Client: My target is an Arm DNA-binding domain-containing protein from Allomuricauda, possibly just one domain: MQKNNRLTINFFTRKHKVQSENLIIYCRITIDGERTDFSINREIKTNLWDNNRKMGKGFSSYVISLNKYLDQIYTGLHEAHRLMMAEEKLITPLSIKARFFGEDEGGKTLKQLIAYHNGTMHTSLRPGTRKNYHNT

My starting nanobody is: EVQLQESGGGLVQAGGSLRLSCAASGSIFIFSFMGWYRQAPGKQREVVAVIPRLELRKYVDSVKGRFTISRDNAKNTVYLQMNSLKPEDTAVYYCNVSLVGPGFRDEWGKGTLVTVSS

This is the structural model for those sequences.
């Protein structure tokens, strides 16, 4: 298999188990056929999701805020990839995800992104469950 | 620090045109999502136009066909071309940029006043 460390980012959705009219949005990181997924911790009504463009439809303040967040995730994952390529580090979906979340160099990036999308610089950040990393 | 500065506002008669510019200065950053918002006296700030990273421009219905958002990445500048201006377009116009670089940022300009006389 030819290794070129090509990054692909896709957003996709799954139905909410309790509120079936809502979709939960996920991000998929793909490098050379390997994949990892994570929830972006956002929901959208099914009729507001553009599945061809992988973004929210319309012009409401919620949809605009969601689309800003999607664009920042996409751009931030690409920037993590660019920096890690320049640093000659191992490039896998998991290593890109860890860099993006600040888990390989500290936690500032994830904390900053959570604080931004909670609408304050000083949110009551309860530590999110880490179940997505570990089955503990 | 990133700073955003709007320019191009002013007084114009109905039917006239203005071109707003929003230039970014400061640290290295990557533009992702850009937009223009406005706030009329006594009203809440509302979105006017957005240009996501995919370049799918969107406009509030009241300005479709009259306003055009664009960007020049080489100059770190976003524009709003406003044609066929109406008195109801009178507002302070703010640019808004979502940035990626040292951290993630959503930055606002200080605003530029647009007054459209009848």
């Amino acid at each position: 298999m030819q290794k070129n460390n090509r990054l692909t980012i896709n957003f996709f959705t799954r139905k909410h188990k309790v509120q079936s009219e809502n979709l939960i949005i996920y991000c998929r990181i793909t490098i050379d056929g390997e994949r990892t997924d994570f929830s972006i911790n956002r929901e959208i009504k099914t009729n507001l999701w553009d599945n061809n463009r992988k973004m929210g439809k319309g012009f409401s303040s919620y949809v605009i805020s969601l689309n800003k967040y999607l664009d920042q995730i996409y751009t931030g994952l690409h920037e993590a990839h660019r920096l890690m390529m320049a640093e000659e580090k191992l490039i896998t979906p998991l290593s890109i995800k860890a860099r993006f979340f600040g888990e390989d160099e500290g936690g500032k990036t994830l904390k900053q992104l959570i604080a931004y999308h909670n609408g304050t610089m000083h949110t009551s950040l309860r530590p999110g469950t880490r179940k997505n990393y570990h089955n503990t | 620090e990133v700073q955003l500065q709007e320019s191009g506002g002013g007084l114009v008669q109905a039917g006239g045109s203005l071109r707003l510019s929003c230039a970014a200065s400061g640290s290295i950053f990557i533009f992702s999502f850009m937009g223009w918002y406005r706030q009329a006296p006594g009203k809440q700030r509302e979105v006017v136009a957005v240009i996501p990273r995919l370049e799918l421009r969107k406009y509030v219905d009241s300005v479709k066909g009259r306003f055009t958002i664009s960007r020049d990445n080489a100059k770190n500048t976003v524009y709003l071309q406003m044609n066929s201006l109406k008195p109801e377009d009178t507002a302070v116009y703010y640019c808004n940029v979502s940035l990626v670089g040292p951290g993630f940022r959503d930055e606002w300009g200080k605003g530029t006043l647009v007054t459209v006389s009848s």

How does it sit?

Consultant: Structures and outcomes here are computed, with a modelled interface standing in for an assay. Numbering is sequential along each chain, without antibody conventions.

The binder lies along a target helix. Its Phe33 in CDR1 rests on target Ile64, Asn67, Lys68 and Asp71. Binder Tyr37 and Asn96 hydrogen-bond to target Lys68, with which Asp106 forms a salt bridge. CDR3 covers target Gln72, while CDR2 and the framework meet the loop bearing target Phe59.

Client: What about p.Leu54Tyr/p.Lys58Arg in CDR2?

Consultant: Leu54 grazes target Arg53 and Met55; Lys58 touches target Phe59 and hydrogen-bonds to the Gly56 backbone. The mutant is a better predicted binder and becomes the parent, the design we build on. In a shifted pose, Tyr54 meets target Tyr74, and Arg58 lies against target Met55 and Phe59. Broader side chains may cover this surface better, though neither replacement is isolated.

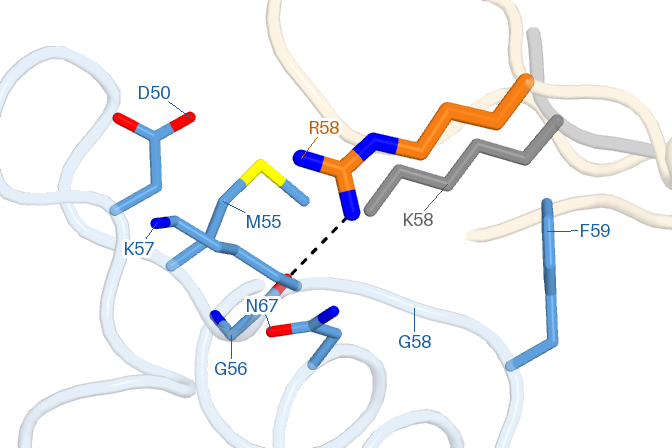
Binder p.Lys58Arg near target Met55, Gly56 and Phe59, with the old side chain gray, the new orange and the target blue. The close-ups each come from a single predicted structure, whose polar contacts are dashed; the description keeps to bonds found in a majority of the models.

Client: And p.Glu55Thr/p.Ser98Asn/p.Leu99Phe?

Consultant: Glu55 in CDR2 has no stable partner. In CDR3, Ser98 touches target Gln72, and Leu99's backbone hydrogen-bonds to it. This is a better predicted binder, so all three carry forward. The pose moves: Thr55 reaches target Tyr74, Asn98 meets target Lys68, and Phe99 only brushes Gln72. Removing a negative charge near target Asp71 might help, but the credit cannot be divided.

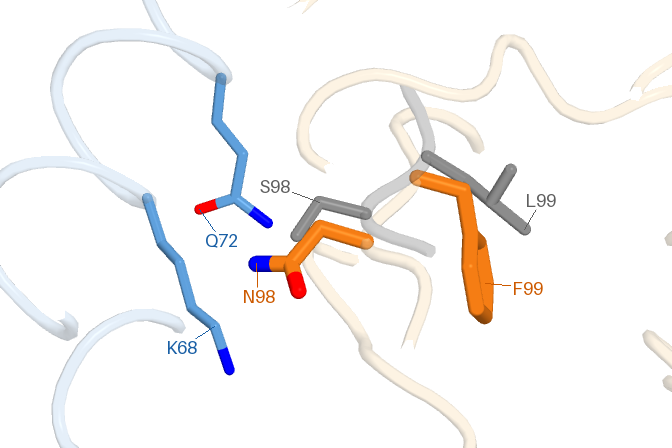
Binder p.Ser98Asn/p.Leu99Phe with target Lys68 and Gln72.

Client: Then p.Asn98Tyr?

Consultant: Asn98 rests against target Lys68. The mutant is a far poorer predicted binder, although Tyr98 touches both Lys68 and Gln72. The site may prefer a compact polar group to a ring.

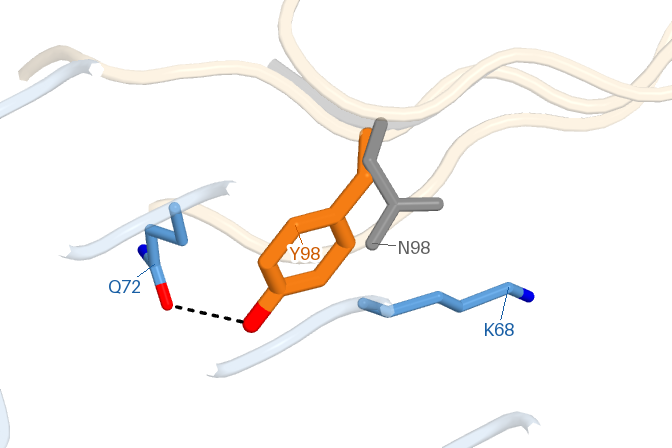
Binder p.Asn98Tyr with target Lys68 and Gln72.

Client: What does p.Asn96Thr/p.Gly101His do in CDR3?

Consultant: Asn96 hydrogen-bonds to target Lys68; Gly101 has no lasting contact. The pair gives a much poorer predicted binder, with no reliable placement. Shorter threonine may miss the lysine, or the loop may need glycine's flexibility.

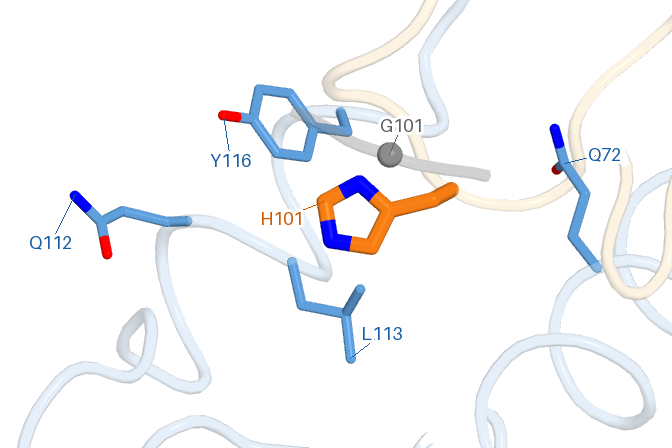
Binder p.Gly101His overlaid on the parent's pose, near target Gln72, Leu113 and Tyr116.

Client: How about p.Tyr54Gly/p.Leu56Ser/p.Asn98His?

Consultant: Tyr54 lies against target Tyr74, Thr75 and His78, its backbone bonded to Asp71. Leu56 touches target Arg53, and Asn98 target Lys68. The result is a far poorer predicted binder, and its position is uncertain. Stripping CDR2 of packing surface could explain that, as could another ring at 98.

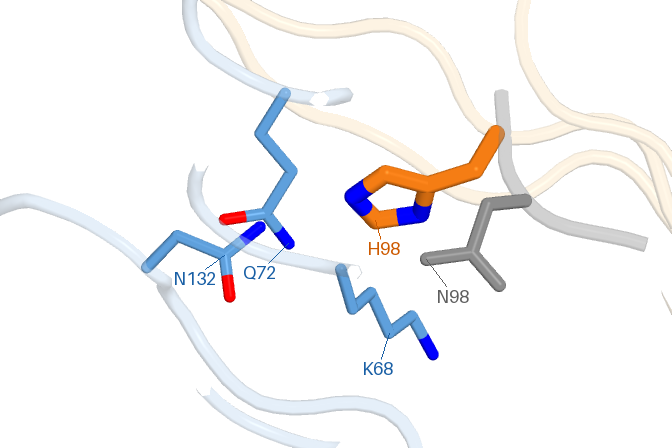
Binder p.Asn98His with target Lys68 and Gln72.

Client: And p.Phe104Gly?

Consultant: This CDR3 ring leans on target Gln72. Without it, the mutant is a comparable predicted binder, and the parent stays. The pose adjusts and Gly104's backbone hydrogen-bonds to Gln72, perhaps compensating.

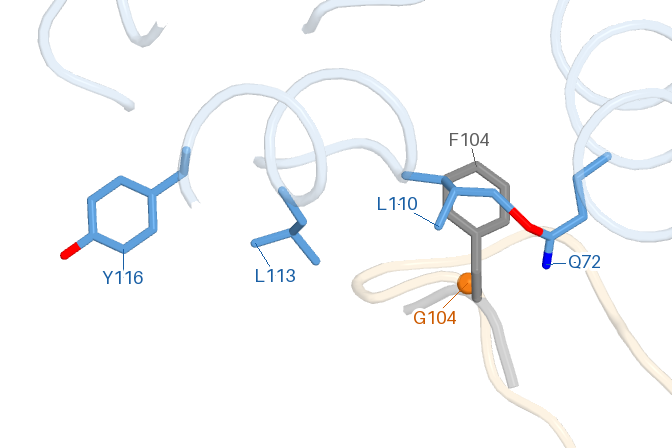
Binder p.Phe104Gly near target Gln72, Leu113 and Tyr116.

Client: Next door, p.Arg105Leu?

Consultant: Arg105 only skims target Gln72. Leucine makes a much poorer predicted binder, without a dependable pose. So light a contact does not explain the loss.

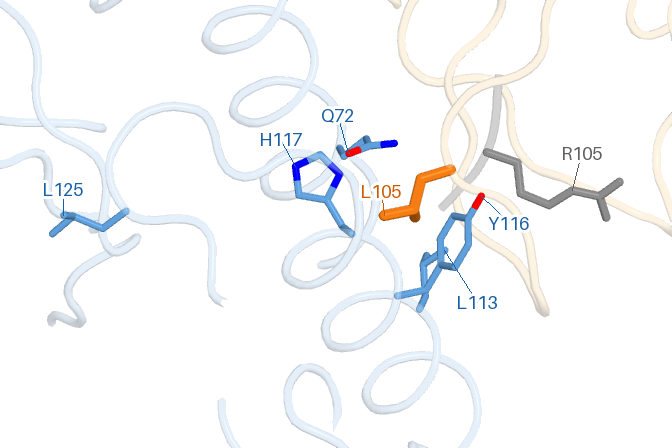
Binder p.Arg105Leu near target Gln72, Tyr116 and His117.

Client: What of p.Tyr59Trp/p.Asn98Val?

Consultant: Tyr59 in CDR2 brushes target Phe59, and Asn98 meets target Lys68. This is a far poorer predicted binder. In the altered pose, Trp59 finds no regular partner, Val98 touches target Lys68 and Gln72, and binder Arg58 leaves target Phe59. Losing the polar amide at 98 may matter, but tryptophan could share the blame.

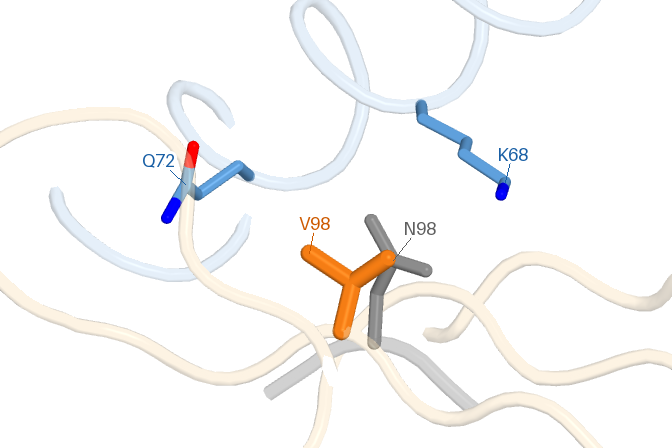
Binder p.Asn98Val with target Lys68 and Gln72.

Client: And p.Ser32Thr/p.Val50Met/p.Arg105Thr?

Consultant: Ser32 in CDR1 touches target Asp71, Gln72 and Thr75. Val50 in CDR2 grazes target Phe59, and Arg105 target Gln72. Together the replacements yield a much poorer predicted binder. Met50 reaches target Phe59 and Ile64, but Thr32 loses Asp71, and binder Val100 and Phe104 leave Gln72. Given the leucine result, losing Arg105 is a plausible cause.

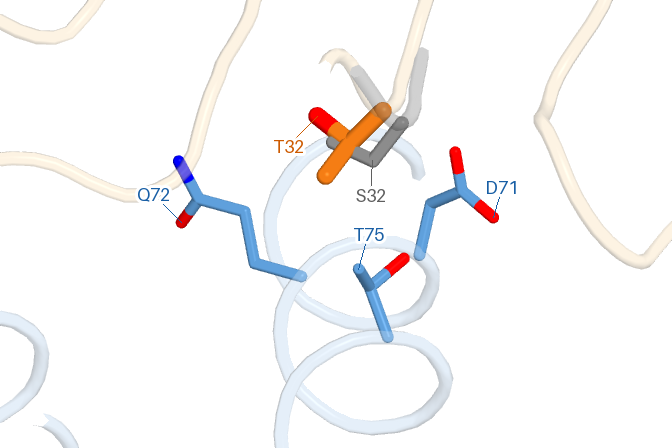
Binder p.Ser32Thr with target Asp71, Gln72 and Thr75.

Client: What about p.Arg105Tyr?

Consultant: Again, arginine hardly meets target Gln72. The mutant is a far poorer predicted binder. Tyr105 holds no contact, and in CDR2, Pro52 leaves target Asp71 and Thr55 leaves target Tyr74. Arginine's charge or its effect on loop shape may matter indirectly.

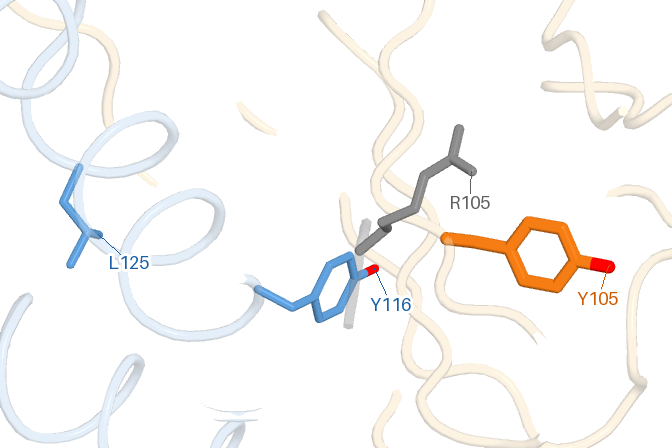
Binder p.Arg105Tyr near target Tyr116 and Leu125.

Client: And p.Arg53Ser in CDR2?

Consultant: Binder Arg53 rests on target Thr75, its backbone bonded to Asp71. Serine gives a better predicted binder, our new parent. It keeps that bond and adds side-chain hydrogen bonds to both residues. Binder Phe33 and Pro52 gain target Met55, and Tyr54 gains target Phe11 while releasing Thr75 and its bond to Asp71. A small hydroxyl probably lets the loop settle more snugly.

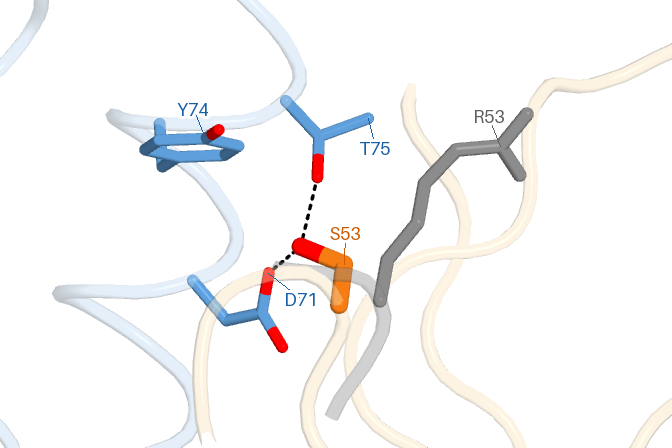
Binder p.Arg53Ser with target Asp71, Tyr74 and Thr75.

Client: What does p.Ser32Thr do alone?

Consultant: Ser32 now touches target Asp71 and Thr75. The mutant is an equivalent predicted binder and is not kept. Thr32 retains both contacts, so an extra methyl apparently fits, pointing suspicion at its companions in the earlier triple.

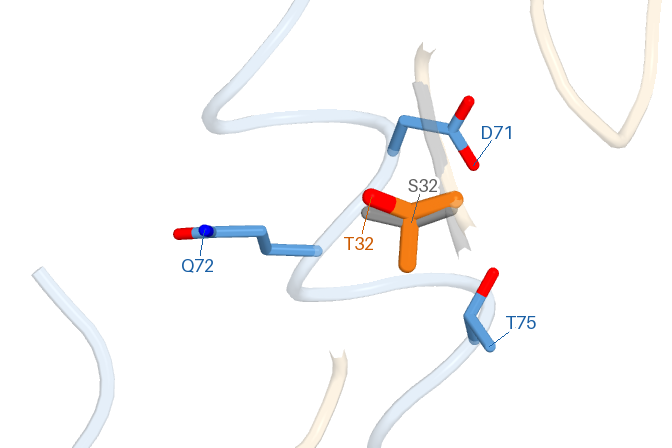
Binder p.Ser32Thr beside target Asp71, Gln72 and Thr75.

Client: And p.Phe33Lys/p.Ser53Thr/p.Tyr59Val?

Consultant: Phe33 covers target Met55, Asn67, Lys68 and Asp71. Ser53 bonds to target Asp71 and Thr75, and Tyr59 skims target Phe59. This makes a far poorer predicted binder, with no trustworthy pose. Swapping a central ring for a positive charge beside target Lys68 is my suspect, though it is not isolated.

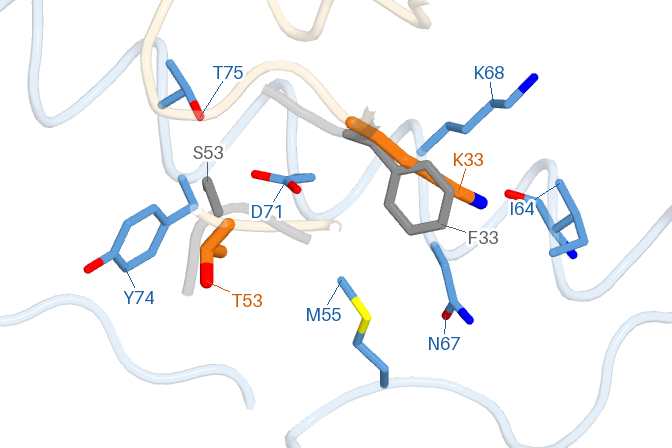
Binder p.Phe33Lys/p.Ser53Thr overlaid on the parent's pose, near target Met55, Lys68, Asp71 and Thr75.

Client: How about p.Ser32Arg?

Consultant: Ser32 sits against target Asp71 and Thr75. Arginine produces a much poorer predicted binder. It only grazes them, the pose shifts, and binder Ser53 loses its bond to Thr75. Despite the nearby acid, arginine seems too large where serine and threonine fit.

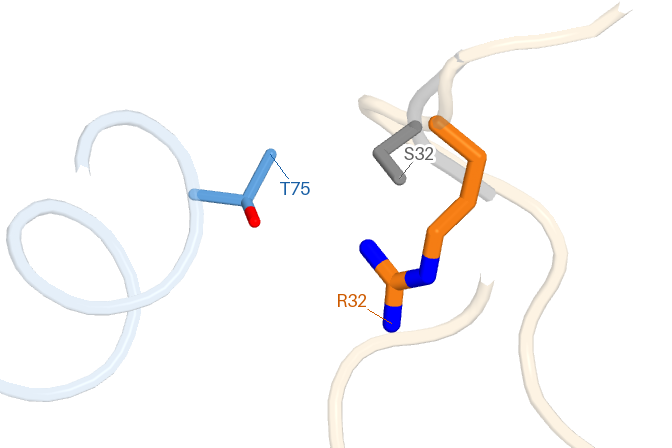
Binder p.Ser32Arg near target Thr75, with the parent overlaid on the new pose.

Client: And p.Val50Tyr/p.Pro52Asp/p.Phe99Asn?

Consultant: Val50 brushes target Phe59 and Ile64, Pro52 touches target Met55, and Phe99 skims target Gln72. The mutant is a far poorer predicted binder and cannot be placed reliably. Tyr50 might crowd the interface, or target Asp71 might repel Asp52; Asn99 could also contribute.

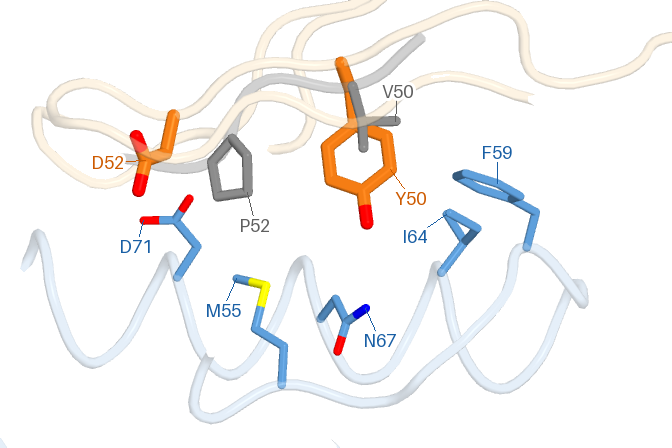
Binder p.Val50Tyr/p.Pro52Asp overlaid on the parent's pose, near target Met55, Phe59, Ile64 and Asp71.

Client: What about p.Ser32Thr/p.Val100Leu?

Consultant: Ser32 touches target Asp71 and Thr75; Val100 in CDR3 covers target Thr75 and Gly76. The pair gives a similar predicted binder, so the parent stands. Thr32 keeps its contacts and Leu100 extends to target Glu79, while binder Ile30 leaves Thr75. Gains and losses may cancel.

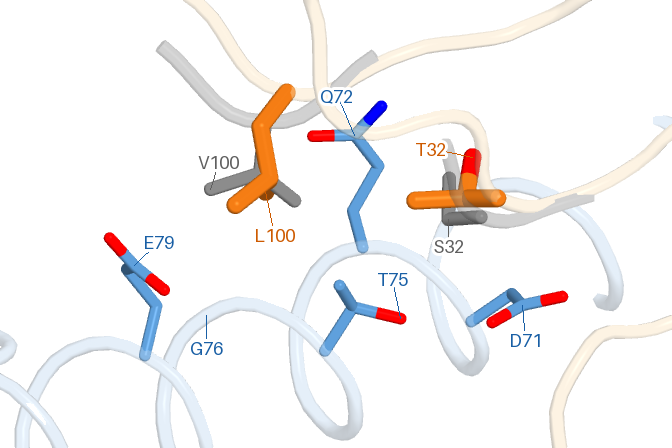
Binder p.Ser32Thr/p.Val100Leu with target Asp71, Thr75, Gly76 and Glu79.

Client: And p.Phe33Pro/p.Arg57Gln/p.Phe104Tyr?

Consultant: Phe33 spans target Met55, Asn67, Lys68 and Asp71. Arg57 in CDR2 grazes target Arg53, and Phe104 rests on target Gln72. This is a much poorer predicted binder. The pose changes, and Pro33 retains only Asp71. Gln57's backbone bonds to target Arg53, and Tyr104 to the target backbone at Gln72 and Gly76, but these probably cannot offset the missing ring at 33.

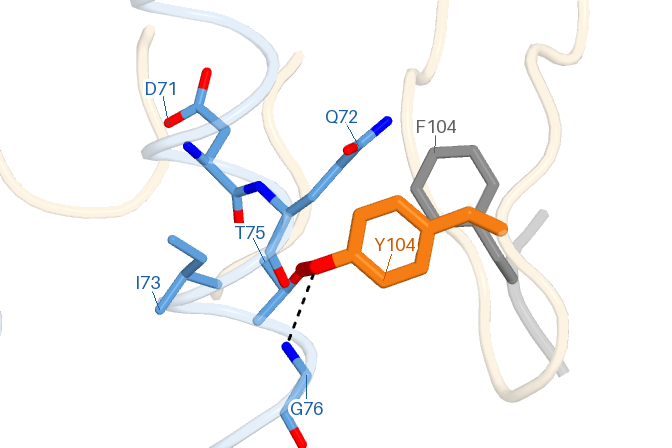
Binder p.Phe104Tyr near target Gln72 and Gly76, with the parent overlaid on the new pose.

Client: Which design comes out best?

Consultant: The parent carrying p.Arg53Ser/p.Leu54Tyr/p.Glu55Thr/p.Lys58Arg/p.Ser98Asn/p.Leu99Phe is a far better predicted binder than the start, with a confidently modelled interface: EVQLQESGGGLVQAGGSLRLSCAASGSIFIFSFMGWYRQAPGKQREVVAVIPSYTLRRYVDSVKGRFTISRDNAKNTVYLQMNSLKPEDTAVYYCNVNFVGPGFRDEWGKGTLVTVSS

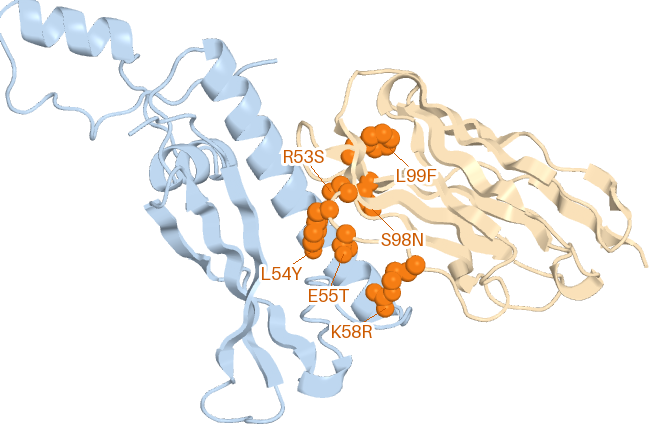
The whole complex, with the target pale blue, the binder pale orange and the changed side chains as orange spheres.

Client: So what does this target want?

Consultant: The predictions favor small residues at binder 32 and 53 against target Asp71 and Thr75, with serine hydrogen-bonding from 53. They favor binder Asn96, Asn98 and Asp106 as polar partners for target Lys68. Binder Phe33 covers the helix, Tyr54 spans target Phe11, Met55 and Tyr74, and Val47 and Arg58 meet target Phe59, though none of these is tested alone.

Binder 104 tolerates glycine, and 100 appears to accept leucine. The predictions argue against arginine at 32, tyrosine at 98 and replacing Arg105, and more tentatively against enlarging 50 or removing the rings at 33 and 54.